Interviewer: The target is a BTB domain-containing protein from Triticinae, with this sequence: MLKGGEGADVTFTVAGQSFLAHRCVLAARSPVFKAELFGMMNETLAQSIKINGMEPSIFKALLHFIYTDSLPDDRHAEDRHTEMQHLLVAADRYGVDRLMAMCEEKLCRSINVKTVATTLALAEQHHCVHLKRACLEFLSSRDVRQAVKETDGFRHLVASCPSVILEIFDKPPPLS

The starting minibinder is: SNFKRIVYLLLFEYYIDKTKAALKKHPGDQELKRLLADRNRIYAKLDNGELDEEIDRQAASVILQYVAWAKRQ

Folding the sequences together gives this model.
């Protein structure tokens, strides 16, 4: 069905890669796709839709979940945490609440020194209460914080924009 | 909140080694000496679980002043 493209009526382009899909399946599982595919009638039904700001592998995993209610096979643990971060963002973008909750659960179980600073920032931005709490508990240990301050992820955040990090505290909640 | 306090702890723990190294290179720099003293006083409060509006303002100020000092070098 998804792989065969049988009865597909929309095409998505993601960084030059094409994905065939079914408007009714997407709309049934995503309120955002429902609004975009049935609420915006300025385009033809056969029109290609460009997706910006997402890697093709993440869009593929999003579609896989929408069609099968399951996640793809596990990857290497190191890459899997970062992929779950990106998939959580995609799930939030398209209002796929069950996928978002699954990503949050998997991220909670794989909190680690290398990525926790980035995961905490993402949990704050996307209002992931349980993930945020788990990251803060992990960071409550001084030994953990000493290790985290030496990570590439943390150094990149601090070196790029220390004032931007402080502005996160003053930023109002995003409009939903 | 505990989020803000943890982030300030991370930032202060990150910058302390750099501040100490800078003071070794510039041992007469009175601005660095004041920044280190202020950082240590505020860090002690944060580490003790304290965060209010005044501590928040002071913590942000110390970080921004160090960043400004570092850019002038």
């Amino acid at each position: 069905m998804l792989k065969g493209g049988e009865g597909a009526d929309v095409t998505f382009t993601v960084a030059g890669q094409s994905f065939l899909a079914h408007r009714c399946v997407l709309a049934a599982r995503s309120p955002v796709f429902k609004a975009e595919l049935f609420g915006m009638m300025n385009e033809t039904l056969a029109q290609s839709i460009k997706i910006n700001g997402m890697e093709p592998s993440i869009f593929k995993a999003l579609l896989h979940f929408i069609y099968t209610d399951s996640l793809p096979d596990d990857r290497h643990a190191e890459d899997r945490h970062t992929e779950m971060q990106h998939l959580l963002v995609a799930a939030d973008r398209y209002g796929v609440d069950r996928l978002m909750a699954m990503c949050e659960e998997k991220l909670c179980r794989s909190i680690n020194v290398k990525t926790v600073a980035t995961t905490l920032a993402l949990a704050e931005q996307h209002h992931c209460v349980h993930l945020k709490r788990a990251c803060l508990e992990f960071l409550s240990s001084r030994d953990v914080r000493q290790a985290v301050k030496e990570t590439d992820g943390f150094r990149h955040l601090v070196a790029s924009c220390p004032s931007v990090i402080l502005e996160i505290f003053d930023k109002p909640p995003p409009l939903s | 909140s505990n989020f803000k306090r943890i982030v300030y702890l991370l930032l202060f723990e990150y910058y302390i080694d750099k501040t100490k190294a800078a003071l070794k290179k510039h041992p007469g720099d009175q601005e660095l000496k004041r920044l280190l003293a202020d950082r240590n006083r505020i860090y002690a409060k944060l580490d003790n679980g304290e965060l209010d509006e005044e501590i928040d303002r002071q913590a942000a100020s110390v970080i921004l002043q160090y960043v400004a000092w570092a850019k002038r070098q």

Designer: All the structures here are predicted, and every verdict on binding is computed from them rather than measured.

Interviewer: In the binder's first helix, Ile6 rests on target Leu136 and Leu139, and Leu11 on target Ile165. Might the Ile6Met/Leu11Lys variant be expected to bind more poorly?

Designer: Yes, far poorer binding is expected, and no reliable pose emerges. Putting a charged lysine against a hydrophobic surface is a plausible cause, though this design cannot separate the two substitutions.

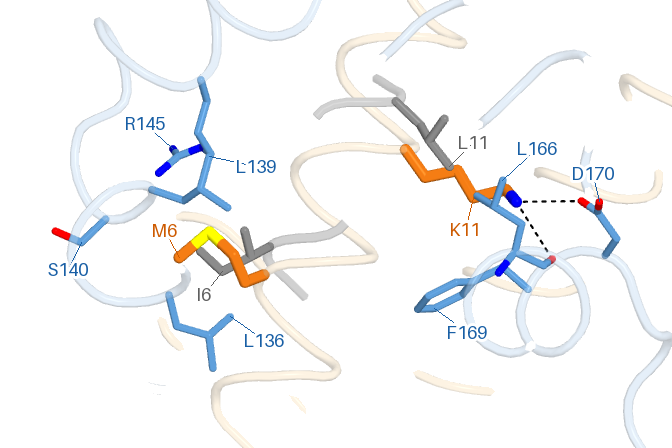
Ile6Met/Leu11Lys near target Leu136, Leu139 and Phe169, with old side chains in gray, new ones in orange and target residues in blue. Here and below, any dashes link polar atoms that lie close in one sampled model; a bond that most other predictions lack is treated as absent in the text.

Interviewer: Binder Tyr14 lies against target Lys149, Phe154 and Val158, while Lys71, in the third helix, has no stable contact. Does Tyr14Phe/Lys71Glu push predicted affinity up or down?

Designer: Up, making this the best design so far. Phe14 keeps target Phe154 and Val158, and Glu71 just grazes Pro162. Binder Val7, Leu11 and Tyr66 gain contacts with target Ile168, Phe154 and Val158, respectively. Shedding the hydroxyl may suit this nonpolar patch, but either substitution could be responsible.

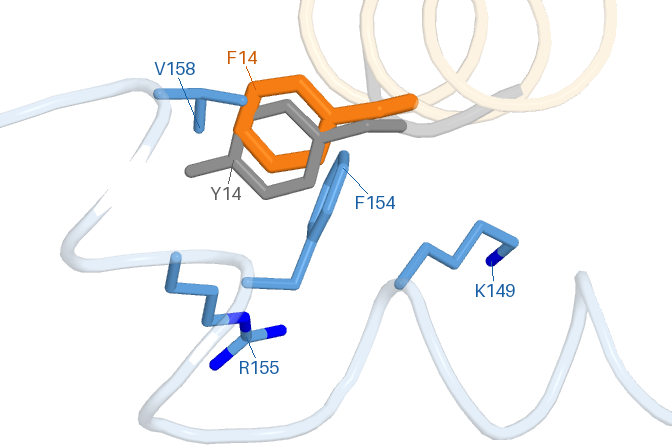
Tyr14Phe beside target Lys149, Phe154 and Val158.

Interviewer: Near the start of the binder, Phe3 touches target Lys132, Leu136 and Ile168. Say what Phe3Ile does to the modelled interaction.

Designer: It loosens it, so Phe3 stays. Isoleucine reaches only target Leu136, although binder Leu64 picks up target Leu166. The smaller side chain may give up the ring's packing without offering enough in return.

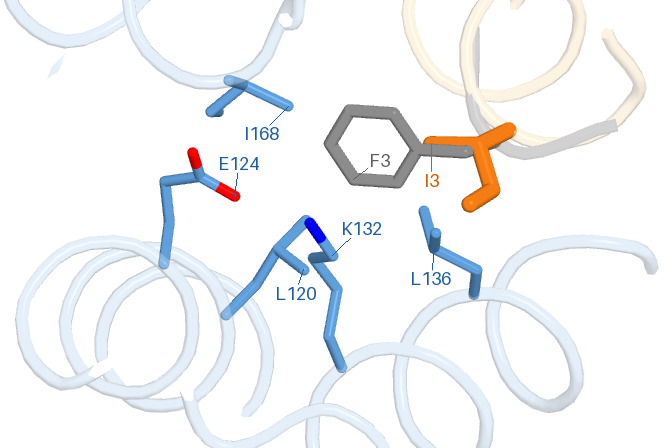
Phe3Ile with target Lys132, Leu136 and Ile168.

Interviewer: Binder Glu13 forms a salt bridge with target Arg145, hydrogen-bonds to Gln146 and leans on Lys149. Binder Arg57 brushes target Pro174 and Ser176. How does Glu13Arg/Arg57Trp affect the computed favourability of binding?

Designer: It goes down sharply, and the binder has no dependable placement. Arginine at 13 would face a positively charged patch, so repulsion is likely, though the tryptophan may contribute.

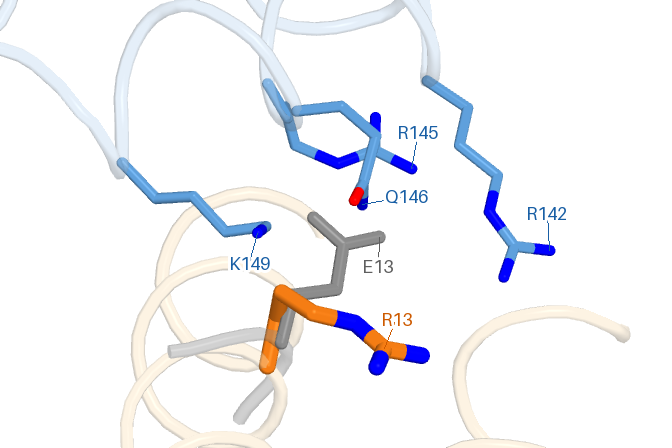
Glu13Arg laid onto the earlier pose, near target Arg142, Arg145, Gln146 and Lys149.

Interviewer: Back to binder Phe3, on target Lys132, Leu136 and Ile168. Might Phe3Asp be expected to bind more poorly?

Designer: No; it should bind better, and it becomes the best design so far. Like isoleucine, aspartate touches only target Leu136, so the contacts don't explain the difference. A negative charge often stabilizes the start of a helix, and target Lys132 is nearby, but these are only possible reasons.

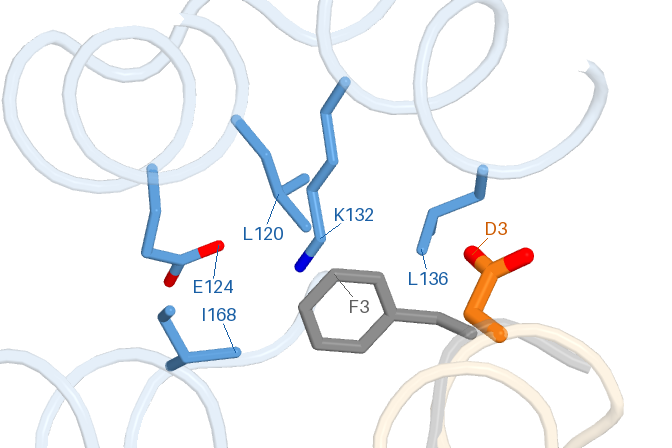
Phe3Asp with target Lys132, Leu136 and Ile168.

Interviewer: The binder's Phe14 sits on target Phe154 and Val158. I'd welcome your opinion on whether Phe14Leu moves predicted affinity up or down.

Designer: Down, a long way. Leucine touches the same residues, but binder Leu10 loses target Leu139, and Glu13 stops packing against target Lys149. The broad, flat ring probably seats the helix in a way that leucine cannot.

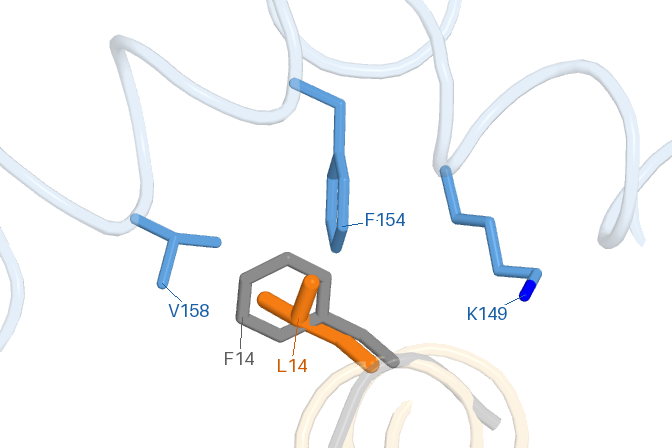
Phe14Leu against target Phe154 and Val158.

Interviewer: In the binder's third helix, Val67 meets target Pro162 and Leu166, and Ala70 also meets Pro162. Say what Val67Phe/Ala70Ser does to the predicted interaction.

Designer: Nothing notable; it holds, and the pair is not carried forward. Phe67 keeps target Pro162, while Ser70 has no lasting contact. Binder Leu10 gains target Lys149, but other contacts with target Ile168 and Phe169 go, and binder Lys18 comes close to the like-charged target Arg155. This edge of the interface seems tolerant.

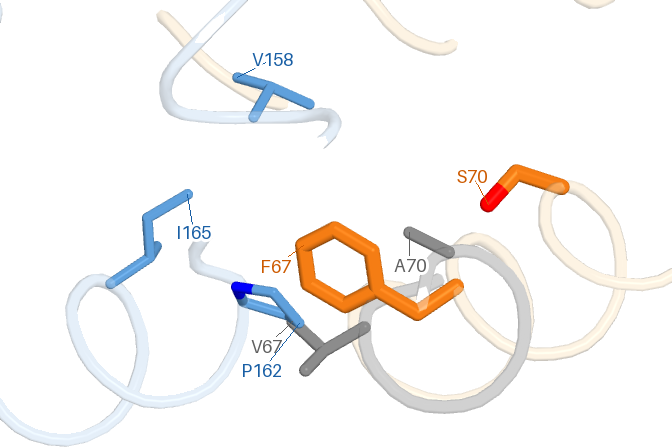
Val67Phe/Ala70Ser near target Val158, Pro162 and Ile165, with the old binder laid onto the new pose.

Interviewer: Binder Glu13 still has its salt bridge to target Arg145 and its contacts with Gln146 and Lys149. How is computed binding affected by Glu13Ala?

Designer: It is essentially unaffected, and Glu13 stays. Alanine keeps only target Lys149, which binder Leu10 now touches too. The salt bridge and hydrogen bond appear dispensable, perhaps because exposed polar groups are nearly as well satisfied by water.

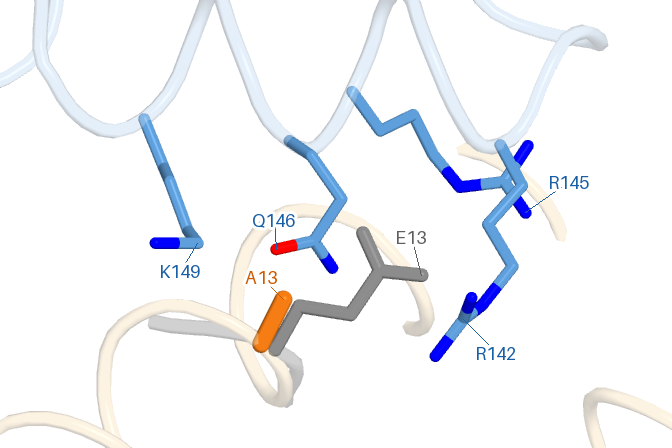
Glu13Ala beside target Arg145, Gln146 and Lys149.

Interviewer: Binder Leu10 nestles among target Leu139, Arg145, Val148 and Phe154. Might Leu10Gln be expected to bind more poorly?

Designer: Yes, much more poorly, with no trustworthy pose predicted. Glutamine is similar in size, but its amide would probably have to give up water in a largely hydrophobic pocket with few hydrogen-bonding partners.

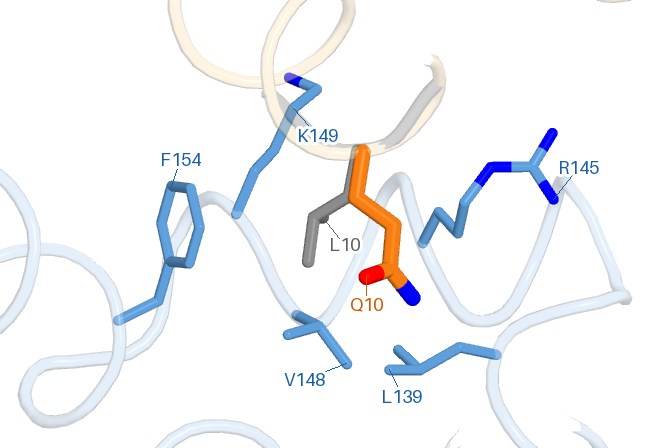
Leu10Gln laid onto the earlier pose, among target Leu139, Arg145, Val148 and Phe154.

Interviewer: Binder Leu11 now contacts target Phe154 and Phe169. Does Leu11Lys alone push predicted affinity up or down?

Designer: Steeply down. The pose shifts, and Lys11 lies against target Phe169, hydrogen-bonding to its backbone. Binder Lys4 and Val7 lose that ring, and new contacts, including a salt bridge from binder Asp3 to target Arg133, don't compensate. The helix probably moves to avoid burying the charge. This substitution could also account for the earlier result with Ile6Met.

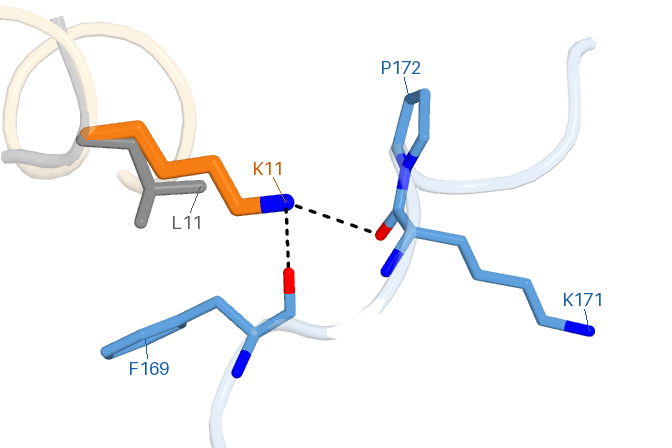
Leu11Lys near target Phe169, Lys171 and Pro172, with the old binder laid onto the new pose.

Interviewer: The binder's Glu71 rests on target Pro162. Say what Glu71Ala does to the modelled interaction.

Designer: Very little, so Glu71 remains. Ala71 has no persistent contact, and binder Ala70 also lets go of target Pro162. This hints that the earlier gain came from Tyr14Phe, although removing Lys71 could have helped too.

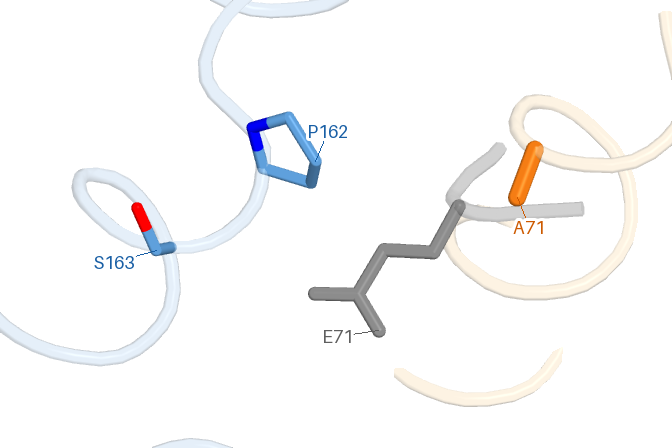
Glu71Ala near target Pro162 and Ser163.

Interviewer: Binder Leu9 lies along target Arg145. How does Leu9Lys affect the computed favourability of binding?

Designer: It goes down. Lysine still lies along the arginine, but brings a like charge close to it, and repulsion is the likely cost. Binder Leu11 also loses target Phe169, and Val67 loses target Leu166.

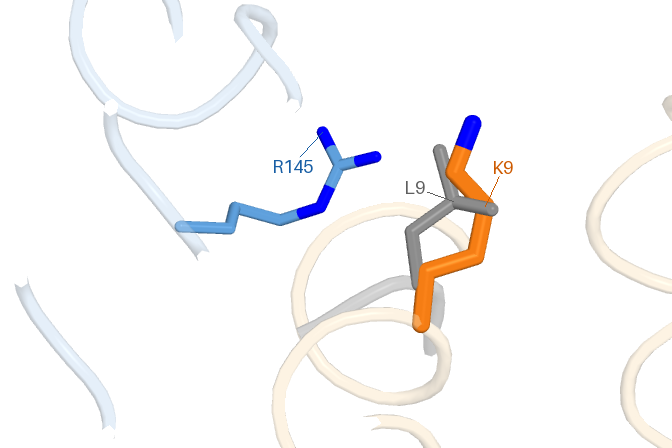
Leu9Lys beside target Arg145.

Interviewer: Binder Leu9 and Glu13 both contact target Arg145, with Glu13 also reaching Gln146 and Lys149. Might Leu9Ala/Glu13Asn be expected to bind more poorly?

Designer: Yes, far poorer binding is expected, in a different pose. Ala9 has no regular partner, and Asn13 merely skims target Ser176. Since alanine was tolerated at 13, losing Leu9 may be the problem, or else losing both holds on target Arg145 at once.

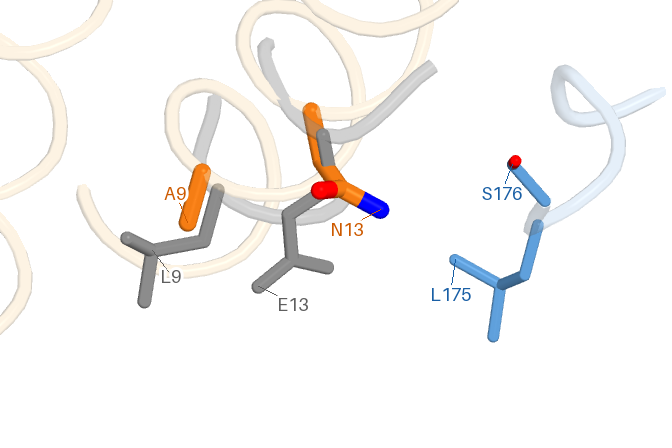
Leu9Ala/Glu13Asn near target Leu175 and Ser176, with the old binder laid onto the new pose.

Interviewer: Take the same binder residues, Leu9 and Glu13, around target Arg145. I'd welcome your opinion on whether Leu9Pro/Glu13Val sends predicted affinity up or down.

Designer: Far down, with no convincing pose. Proline lacks the backbone hydrogen a helix needs, and valine is a poor helix former, so together they may distort the main binding helix. Their separate effects are unknown.

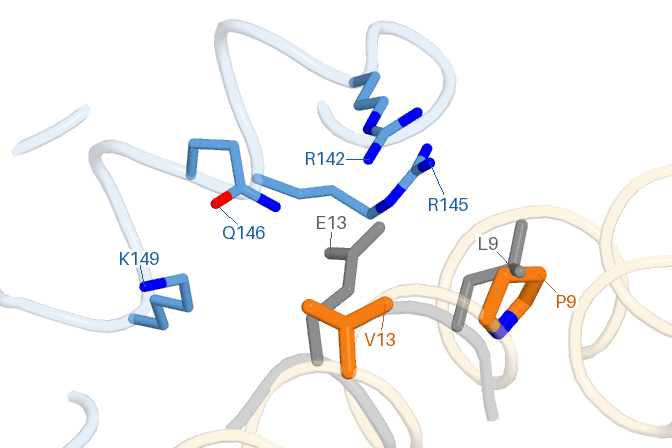
Leu9Pro/Glu13Val laid onto the earlier pose, near target Arg142, Arg145, Gln146 and Lys149.

Interviewer: Binder Leu10 touches target Leu139, Arg145, Val148 and Phe154, and binder Phe14 covers target Phe154 and Val158. Say what Leu10Val/Phe14Met does to the predicted interaction.

Designer: It loosens it greatly. Met14 keeps the ring's partners, but Val10 no longer reaches target Leu139 or Val148, and binder Leu11 loses target Phe154. Both replacements are hydrophobic, so shape probably matters, with valine too short and methionine a poor stand-in for a ring. Either could dominate.

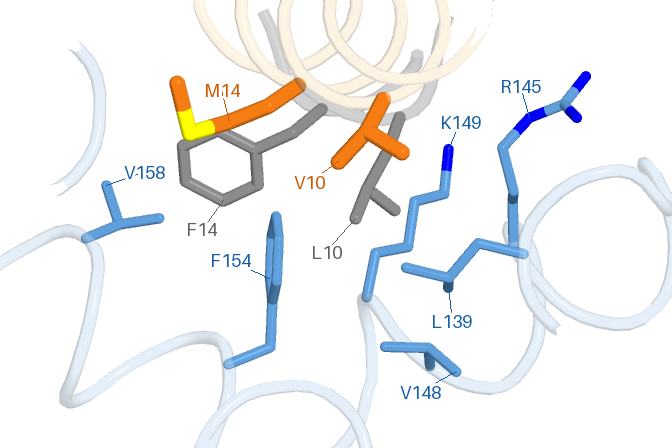
Leu10Val/Phe14Met with target Leu139, Val148, Phe154 and Val158.

Interviewer: Neither Lys18, in the binder's first helix, nor Arg39, in its second, makes a consistent target contact. How does Lys18Glu/Arg39Phe affect the computed favourability of binding?

Designer: It goes up, giving a new best design so far. Glu18 lightly touches target Arg155, while Phe39 stays off the interface. Binder Glu13 gains a salt bridge to target Arg142, Leu10 reaches target Lys149, and Phe14 reaches target Arg155, though the third helix loses some contacts. A less positive binder may suit this basic surface, but neither substitution can be credited alone.

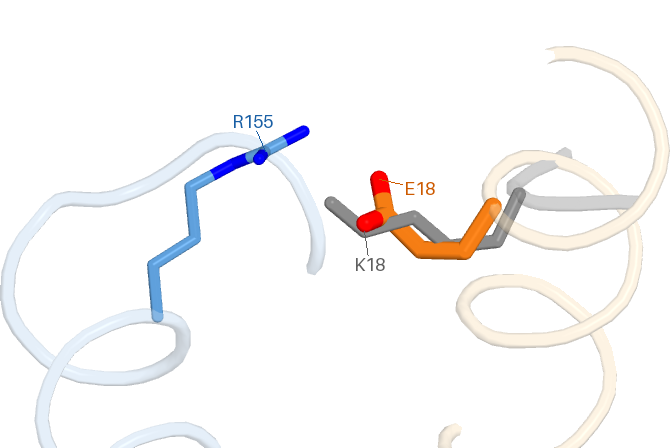
Lys18Glu near target Arg155.

Interviewer: Binder Leu10 now sits among target Arg145, Val148, Lys149 and Phe154, and binder Tyr43 grazes target Arg142 and Arg145. Might Leu10Trp/Tyr43Trp be expected to bind more poorly?

Designer: Yes, much poorer binding is expected, and no credible pose appears. Tryptophan is probably too bulky for the pocket around position 10, although Tyr43Trp may share the blame.

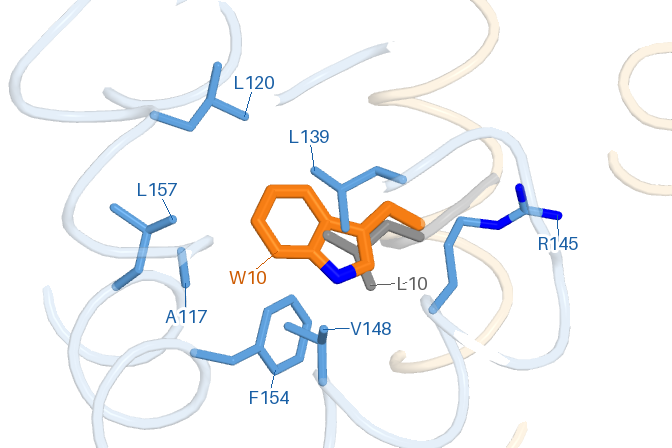
Leu10Trp with target Leu139, Arg145, Val148 and Phe154.

Interviewer: Which design comes out best overall?

Designer: The one carrying Phe3Asp/Tyr14Phe/Lys18Glu/Arg39Phe/Lys71Glu. It is predicted to bind far better than the starting design, with a confidently modelled interface. Its sequence is: SNDKRIVYLLLFEFYIDETKAALKKHPGDQELKRLLADFNRIYAKLDNGELDEEIDRQAASVILQYVAWAERQ

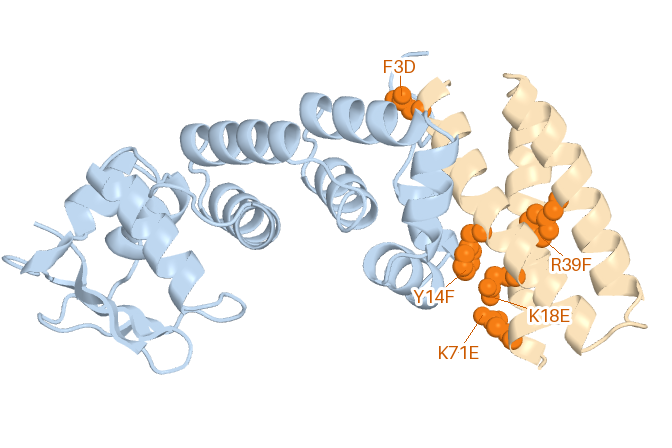
The whole final complex, with the target in pale blue, the binder in pale orange and side chains that differ from the start as orange spheres.

Interviewer: What does this target want from a binder?

Designer: The predictions favor an unbroken first helix with closely fitting hydrophobic side chains at binder positions 10, 11 and 14, around target Phe154. That means leucine at 10 beside target Val148, leucine at 11 toward target Ile165, and phenylalanine at 14 on target Val158. Binder Ile6 and Val7 extend this face to target Leu136, Leu139 and Phe169, and Leu9 covers target Arg145.

Around that core, they favor neutral or acidic residues facing the target's arginines and lysines. Binder position 13 accepts glutamate or alanine, position 3 does best with aspartate, and glutamate at 18 may help. Positions 67, 70 and 71 appear forgiving.

They disfavor glutamine at binder position 10, lysine at 9 or 11, leucine at 14 and isoleucine at 3. Paired substitutions also caution, less directly, against resizing Leu10, placing arginine at 13 or putting proline in the binding helix.